A binder for this site on an AsnC family transcriptional regulator from a Marinimicrobia bacterium faces a mixed chemical problem. It must satisfy the backbone hydrogen bonds of an exposed strand while covering a neighboring helix that carries both oily and charged side chains.

Target sequence: MLDKKDIKLLELLQADGRMTAKDAAEQVDMSIPATAERIKKLVETGHIHDFRAVVDPKKAGYDVTSFILVVMASSDYYEEFVSHAEESDEILECHSITGEGSHILKVRLRDTSELEGLLRKVQSWEGIVRTHTMVVMTTFKEKTQLVVEE

Starting binder, 91 residues: GPVVILPLDDENVEAIPDETARRLSRQFMKDIEEERKSYQKQGYRIKSVRKEMWMEGKNLYAFAIITMTDKDGENALIVMNMFKITGVKQN

A model of the two together, with the target as the first chain:
Amino acid sequence: MLDKKDIKLLELLQADGRMTAKDAAEQVDMSIPATAERIKKLVETGHIHDFRAVVDPKKAGYDVTSFILVVMASSDYYEEFVSHAEESDEILECHSITGEGSHILKVRLRDTSELEGLLRKVQSWEGIVRTHTMVVMTTFKEKTQLVVEE
Amino acid sequence: GPVVILPLDDENVEAIPDETARRLSRQFMKDIEEERKSYQKQGYRIKSVRKEMWMEGKNLYAFAIITMTDKDGENALIVMNMFKITGVKQN
């Protein structure tokens, strides 16, 4: 069970993943050792999955962000498809979805030429019938922070 | 050897020996034209539609790219469609 101090730590760490146990302790009015132990437990219990740097895609040379809707012949191919997606560095997200299509991919590439190459590769995978690709014009908001409640 | 990429057009589609592949390719071209018209009706300005087809083994691939700009002509938008038909008869 998360208490009010745990919830505050989650808020602080989602906003600043580099926050030290010392600084966090000041914000939650606790000793540094007790705060460090709580953060450790939040990680161990899976409330905090990861601490990761978030890279600016354009500064890293990734000028194209795209979503690829995938239509597969049957669910027999889903496991292999997901495995291919997991192995592909260009594919940042792979989701099973409802509606038309079975999966959606979020991808980032350097340019549209590389996007065409990725599409040819994806389409060649067994069980793929068709794809529909939309290129992102502008990203106005992209956040990971969640409101956590008791 | 390298894959020979052909324009996906009426001439090349009607030359496909496999009747099912020919029919599905015609439907794909029709779907692309309908999508293009939908964007045009929404006010987008169509700059190009590139359509290609190729064979790899017994698979026929079709690819279409619609390139357009928004209403003000300032931002590029690209939509791509691809499909594969397996087991295509070649003669």

Every structure described here, and every gain, loss or draw, comes from computation rather than measurement.

The binder's third strand pairs with the target strand running from V129 to V135, while its first two strands face the target helix spanning T112 to S124. Each trial is compared with the working design, the best one so far.

## Trial 1

Problem: The swap is M to F at position 82. On the third strand, the binder's M82 rests against target L119, R120 and Q123 and forms a backbone hydrogen bond with T131. Does this tend to improve or spoil predicted binding?

Solution: It tends to spoil it badly. No reliable bound structure emerges, perhaps because a rigid ring cannot fit where flexible methionine does. M82 stays.

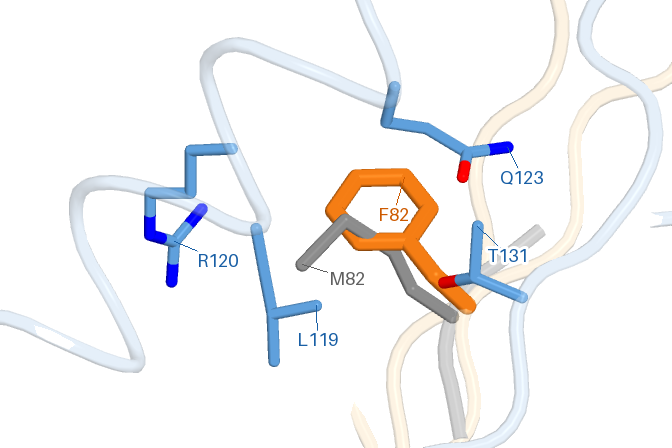
M to F at position 82 beside target L119, R120, Q123 and T131, with the old side chain gray, the new one orange and target residues blue. Throughout, dashed lines are the polar contacts of just the one model drawn; a bond that most other predictions lack is treated as absent in the text.

## Trial 2

Problem: The binder's L77, on the third strand, leans on target M137. Does L to Y at position 77 hurt binding?

Solution: Yes, predicted binding suffers. Tyrosine still meets M137, so the contacts do not explain the loss, though its bulk may be awkward here. The swap is dropped.

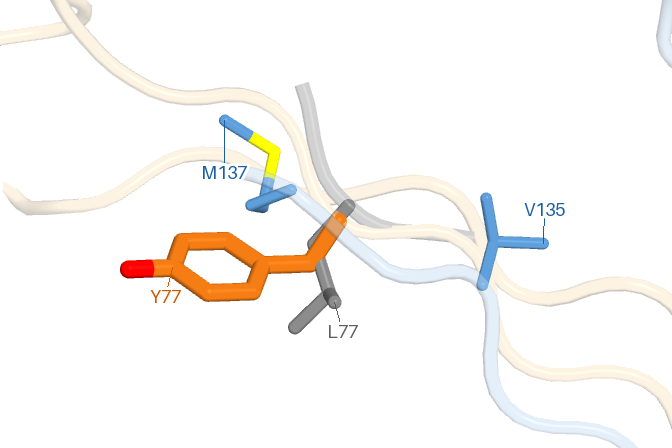
L to Y at position 77, with target V135 and M137.

## Trial 3

Problem: The swaps are F to E at position 63 and K to T at position 84. The binder's second-strand F63 lies against target E116. Its third-strand K84 touches Q123, hydrogen-bonds to the backbone of Q123 and W125, and pairs with V129. Is binding better or worse?

Solution: Much worse, by prediction, with no dependable placement on the target. Glutamate may repel E116, and threonine is probably too short for lysine's bonds at the helix end. Either could be responsible, and neither is kept.

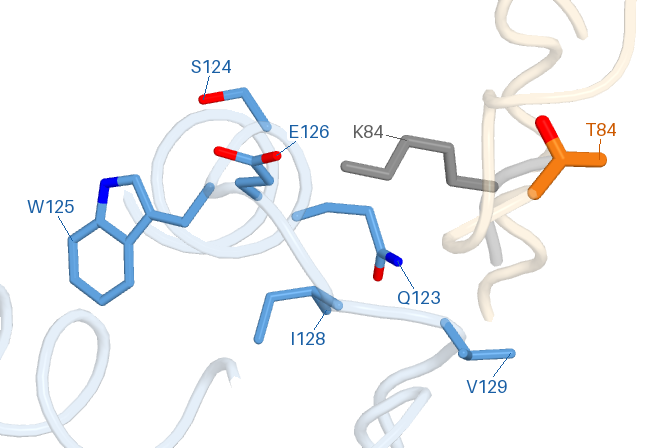
K to T at position 84, laid onto the earlier design's pose, with target Q123 to E126, I128 and V129.

## Trial 4

Problem: On the binder's first strand, W54 lies against target R120. Does W to E at position 54 make a stronger binder?

Solution: No, it is predicted to be far weaker, and the complex becomes uncertain. Glutamate could in principle pair with arginine, but that apparently cannot replace a broad aromatic face. W54 stays.

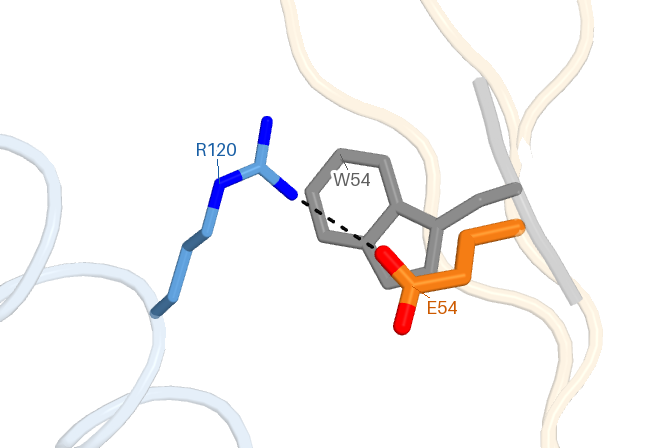
W to E at position 54, with target R120.

## Trial 5

Problem: The swaps are F to H at position 63 and I to L at position 78. The binder's F63 covers target E116, while its third-strand I78 meets V135 through both side chain and backbone. Would you expect the hold to loosen?

Solution: Yes, the modelled hold loosens sharply, leaving no trustworthy pose. Histidine is more polar than phenylalanine, and leucine favors strands less than isoleucine does, but their effects cannot be separated. Both are dropped.

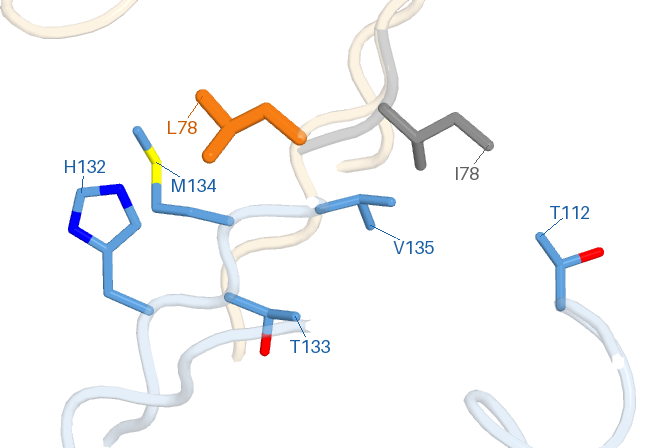
I to L at position 78, with target T112 and H132 to V135.

## Trial 6

Problem: The binder's I65, on the second strand, only grazes target E116. Does I to K at position 65 tend to improve or spoil binding?

Solution: It tends to improve predicted binding. K65 forms a salt bridge with E116, and the binder's M80 gains side-chain contact with target T133. The likely benefit is a long, positive side chain reaching an acidic partner. K65 joins the working design.

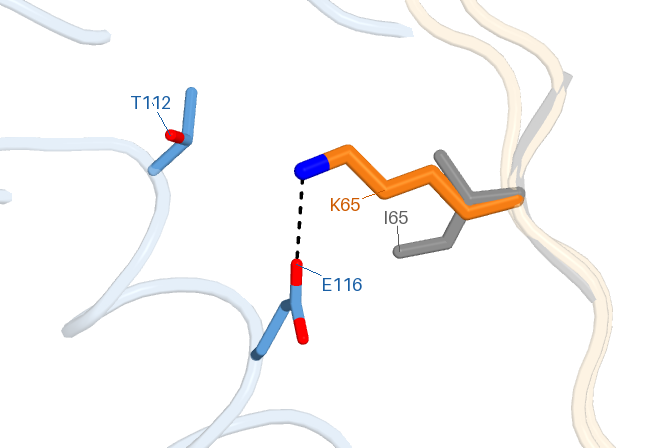
I to K at position 65, with target T112 and E116.

## Trial 7

Problem: The binder's first-strand E52 forms a salt bridge with target R120. Does E to R at position 52 hurt binding?

Solution: Yes, it hurts in the model. R52 finds no lasting partner on the target. Reversing the charge removes an attraction and probably introduces repulsion from R120, so E52 stays.

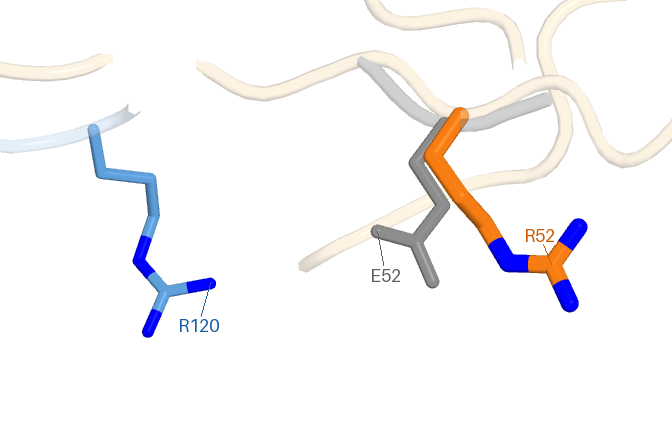
E to R at position 52, with target R120.

## Trial 8

Problem: The swaps are L to Y at position 77 and I to V at position 78. The old binder residues touch target M137 and V135, respectively. Is binding better or worse than in the working design?

Solution: Far worse in the prediction, with no convincing bound arrangement. Y77 alone caused a smaller loss on an earlier design, hinting that the shorter valine adds harm, though it is not tested alone. Neither is kept.

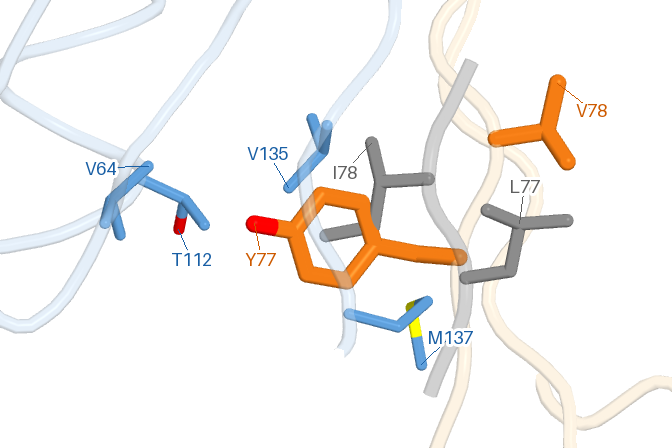
L to Y at position 77 and I to V at position 78, with target V64, T112, V135 and M137.

## Trial 9

Problem: The swaps are Y to F at position 61 and F to L at position 83. The binder's second-strand Y61 touches target Q123, and its third-strand F83 lies across V129 and R130. Is this variant stronger?

Solution: No, it is computed to be equivalent. F61 retains Q123, while L83 keeps V129 but loses R130. Unless the effects cancel, neither the hydroxyl at 61 nor the ring at 83 matters much. The working design stands.

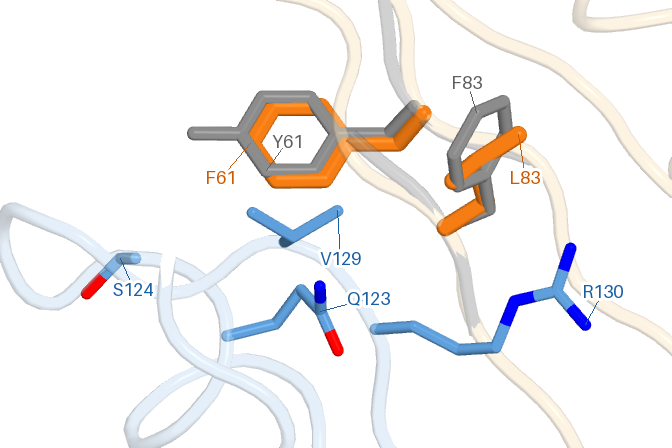
Y to F at position 61 and F to L at position 83, with target Q123, S124, V129 and R130.

## Trial 10

Problem: The binder's M82 nestles among target L119, R120 and Q123, its backbone bonded to T131. Would you expect M to L at position 82 to loosen the hold?

Solution: Yes, the predicted hold loosens, although leucine keeps all those contacts. Together with the phenylalanine result, this suggests that the space suits a slender, unbranched chain. M82 stays.

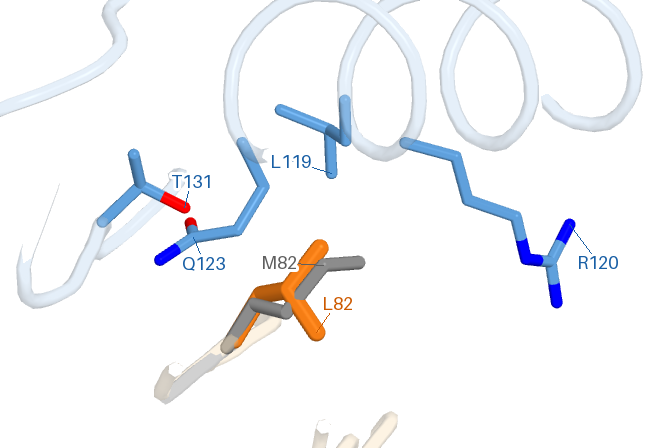
M to L at position 82, with target L119, R120, Q123 and T131.

## Trial 11

Problem: The binder's third-strand V79 sits against target H132. Does V to K at position 79 tend to improve or spoil binding?

Solution: It tends to spoil predicted binding severely. K79 touches target M134 instead, and H132 trades a hydrogen bond with the binder's E35 for one with its N81. A long, charged chain seems to disturb a spot that compact valine fits. V79 stays.

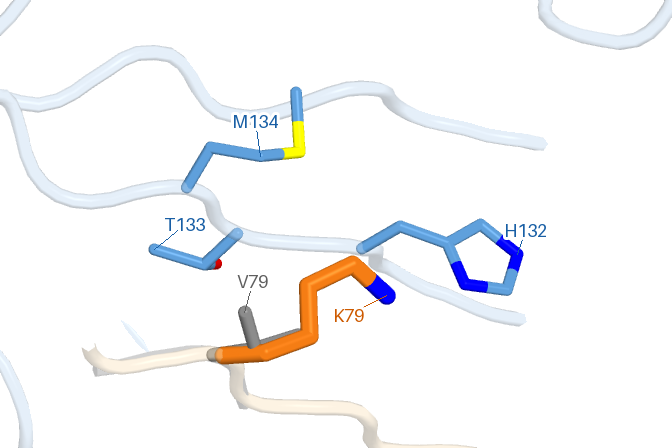
V to K at position 79, with target H132, T133 and M134.

## Trial 12

Problem: The binder's L77 rests on target M137. Does L to G at position 77 hurt binding?

Solution: No, it is predicted to help. Glycine scarcely reaches M137, and the binder's N75 also loses its packing there, so the contacts do not explain the gain. Since tyrosine fared worse than leucine, relief of crowding is plausible. G77 is carried forward.

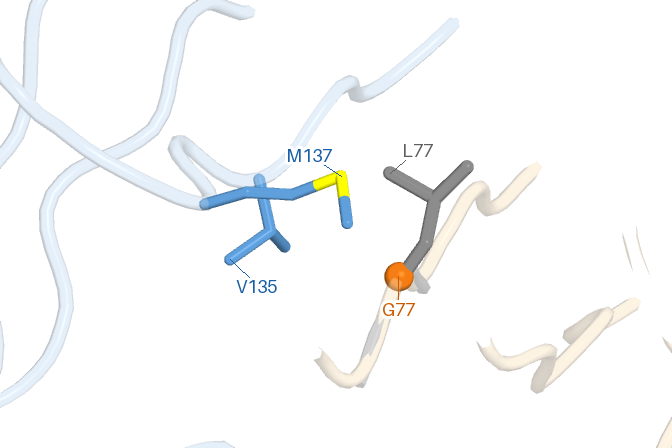
L to G at position 77, with target V135 and M137.

## Trial 13

Problem: The swaps are E to K at position 74 and N to L at position 75, both in a binder loop. E74 has no persistent target contact, and N75 just brushes target M137. Is binding better or worse?

Solution: Better, according to the model. L75 settles against M137, K74 stays free of the target, and the binder's R50 no longer lies close to the like-charged target R120. Hydrophobic contact between leucine and methionine is a plausible cause, but neither swap is isolated. Both enter the working design.

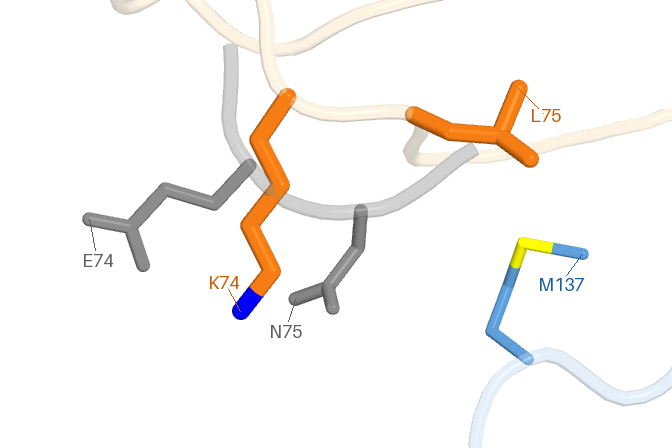
E to K at position 74 and N to L at position 75, with target M137.

## Trial 14

Problem: The binder's F83 spans target V129 and R130. Does F to W at position 83 make a stronger binder?

Solution: No, predicted strength is equivalent. W83 touches R130 but gives up V129, so the larger ring appears to add nothing overall. F83 stays.

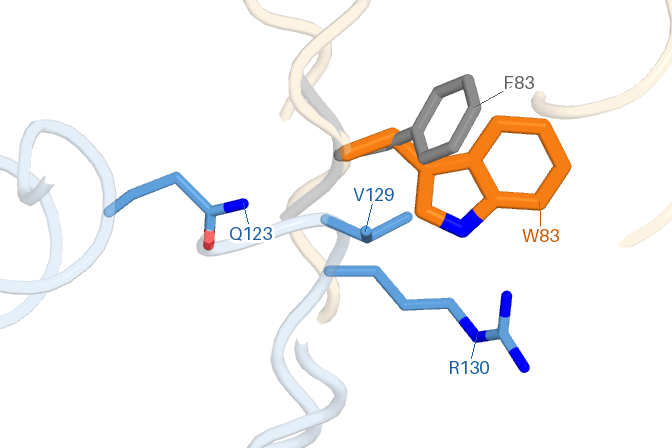
F to W at position 83, with target Q123, V129 and R130.

## Trial 15

Problem: The binder's F83 again starts against target V129 and R130. Would you expect F to Y at position 83 to loosen the hold?

Solution: No, the computed hold is about the same. Y83 keeps only R130, and the binder's K84 stops packing against target Q123. These small shifts seem tolerable, but the swap is not adopted.

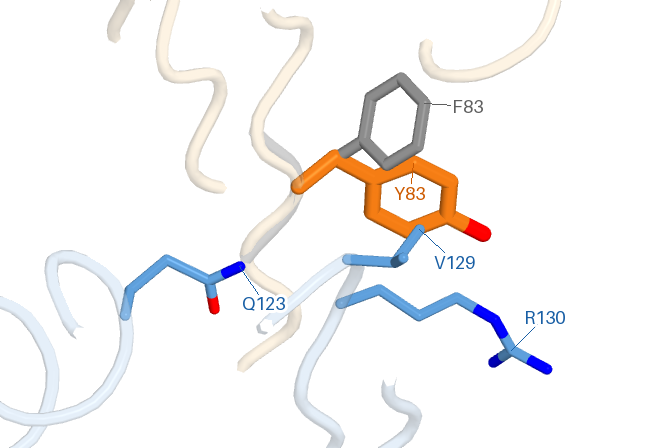
F to Y at position 83, with target Q123, V129 and R130.

## Trial 16

Problem: The swaps are E to L at position 35 and R to Q at position 50. The binder's E35, on its second helix, hydrogen-bonds to target H132, and its first-strand R50 forms a salt bridge with E116. Does the pair tend to improve or spoil binding?

Solution: It tends to spoil predicted binding. L35 makes only glancing contact with H132, and Q50 has no stable partner. Losing either polar link could account for this, and both swaps are dropped.

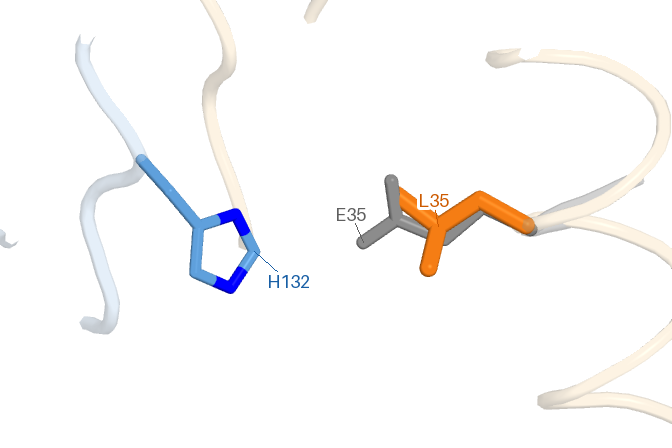
E to L at position 35, with target H132.

## Trial 17

Problem: The swap is F to L at position 83, this time alone. The binder's F83 contacts target V129 and R130. Does this hurt binding?

Solution: No, predicted binding is essentially unchanged. L83 retains only V129, and touching either neighbor seems sufficient here. F83 stays.

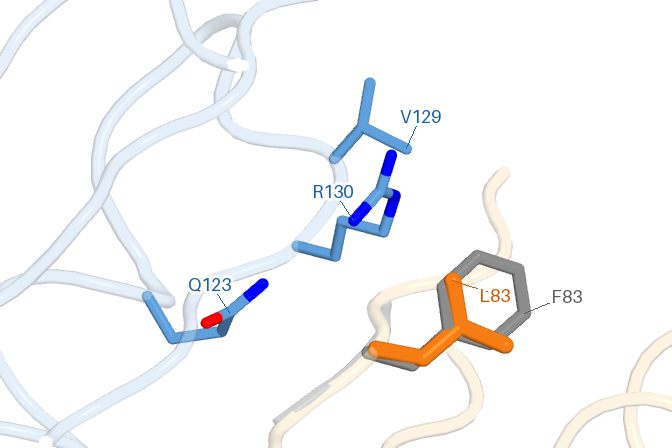
F to L at position 83, with target Q123, V129 and R130.

## What the target wants

The best design is the working design from trial 13, carrying K65, K74, L75 and G77. It is predicted to bind far better than the start, with a confidently modelled interface.

Final sequence: GPVVILPLDDENVEAIPDETARRLSRQFMKDIEEERKSYQKQGYRIKSVRKEMWMEGKNLYAFAKITMTDKDGKLAGIVMNMFKITGVKQN

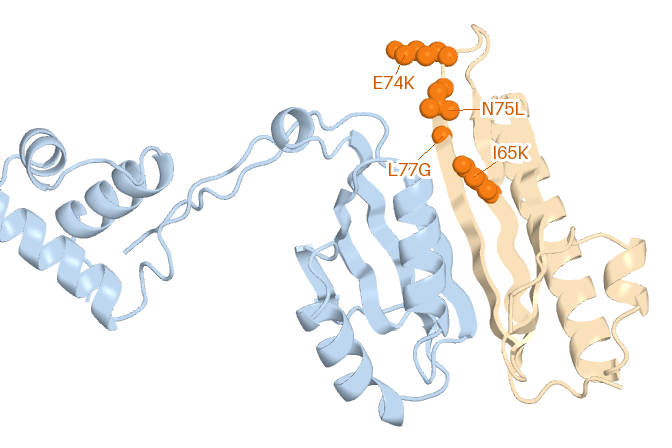
The final complex, with the target pale blue, the binder pale orange and side chains that differ from the start as orange spheres.

The predictions favor a binder strand whose I78, M80, M82 and K84 pair with the backbone of target V135, T133, T131 and V129. Both methionines also reach the target helix, and position 82 prefers methionine to leucine or phenylalanine. Compact V79 suits target H132, where lysine does poorly.

Along the helix, they favor positive binder residues near target E116, as with K65 and R50, and aromatic W54 against target R120. Position 52 does better negative than positive, although its salt bridge is not among the final design's contacts. Binder residues E35, R50, F63, I78 and K84 seem worth keeping, but each is changed only alongside another swap.

Near target M137, the predictions favor glycine at binder position 77 and the K74 and L75 pair in the loop. Position 83 accepts any of the large hydrophobic or aromatic residues tried. The changes to avoid are bulk at 77, a ring or branch at 82, a positive charge at 52 or 79, and glutamate in place of the ring at 54.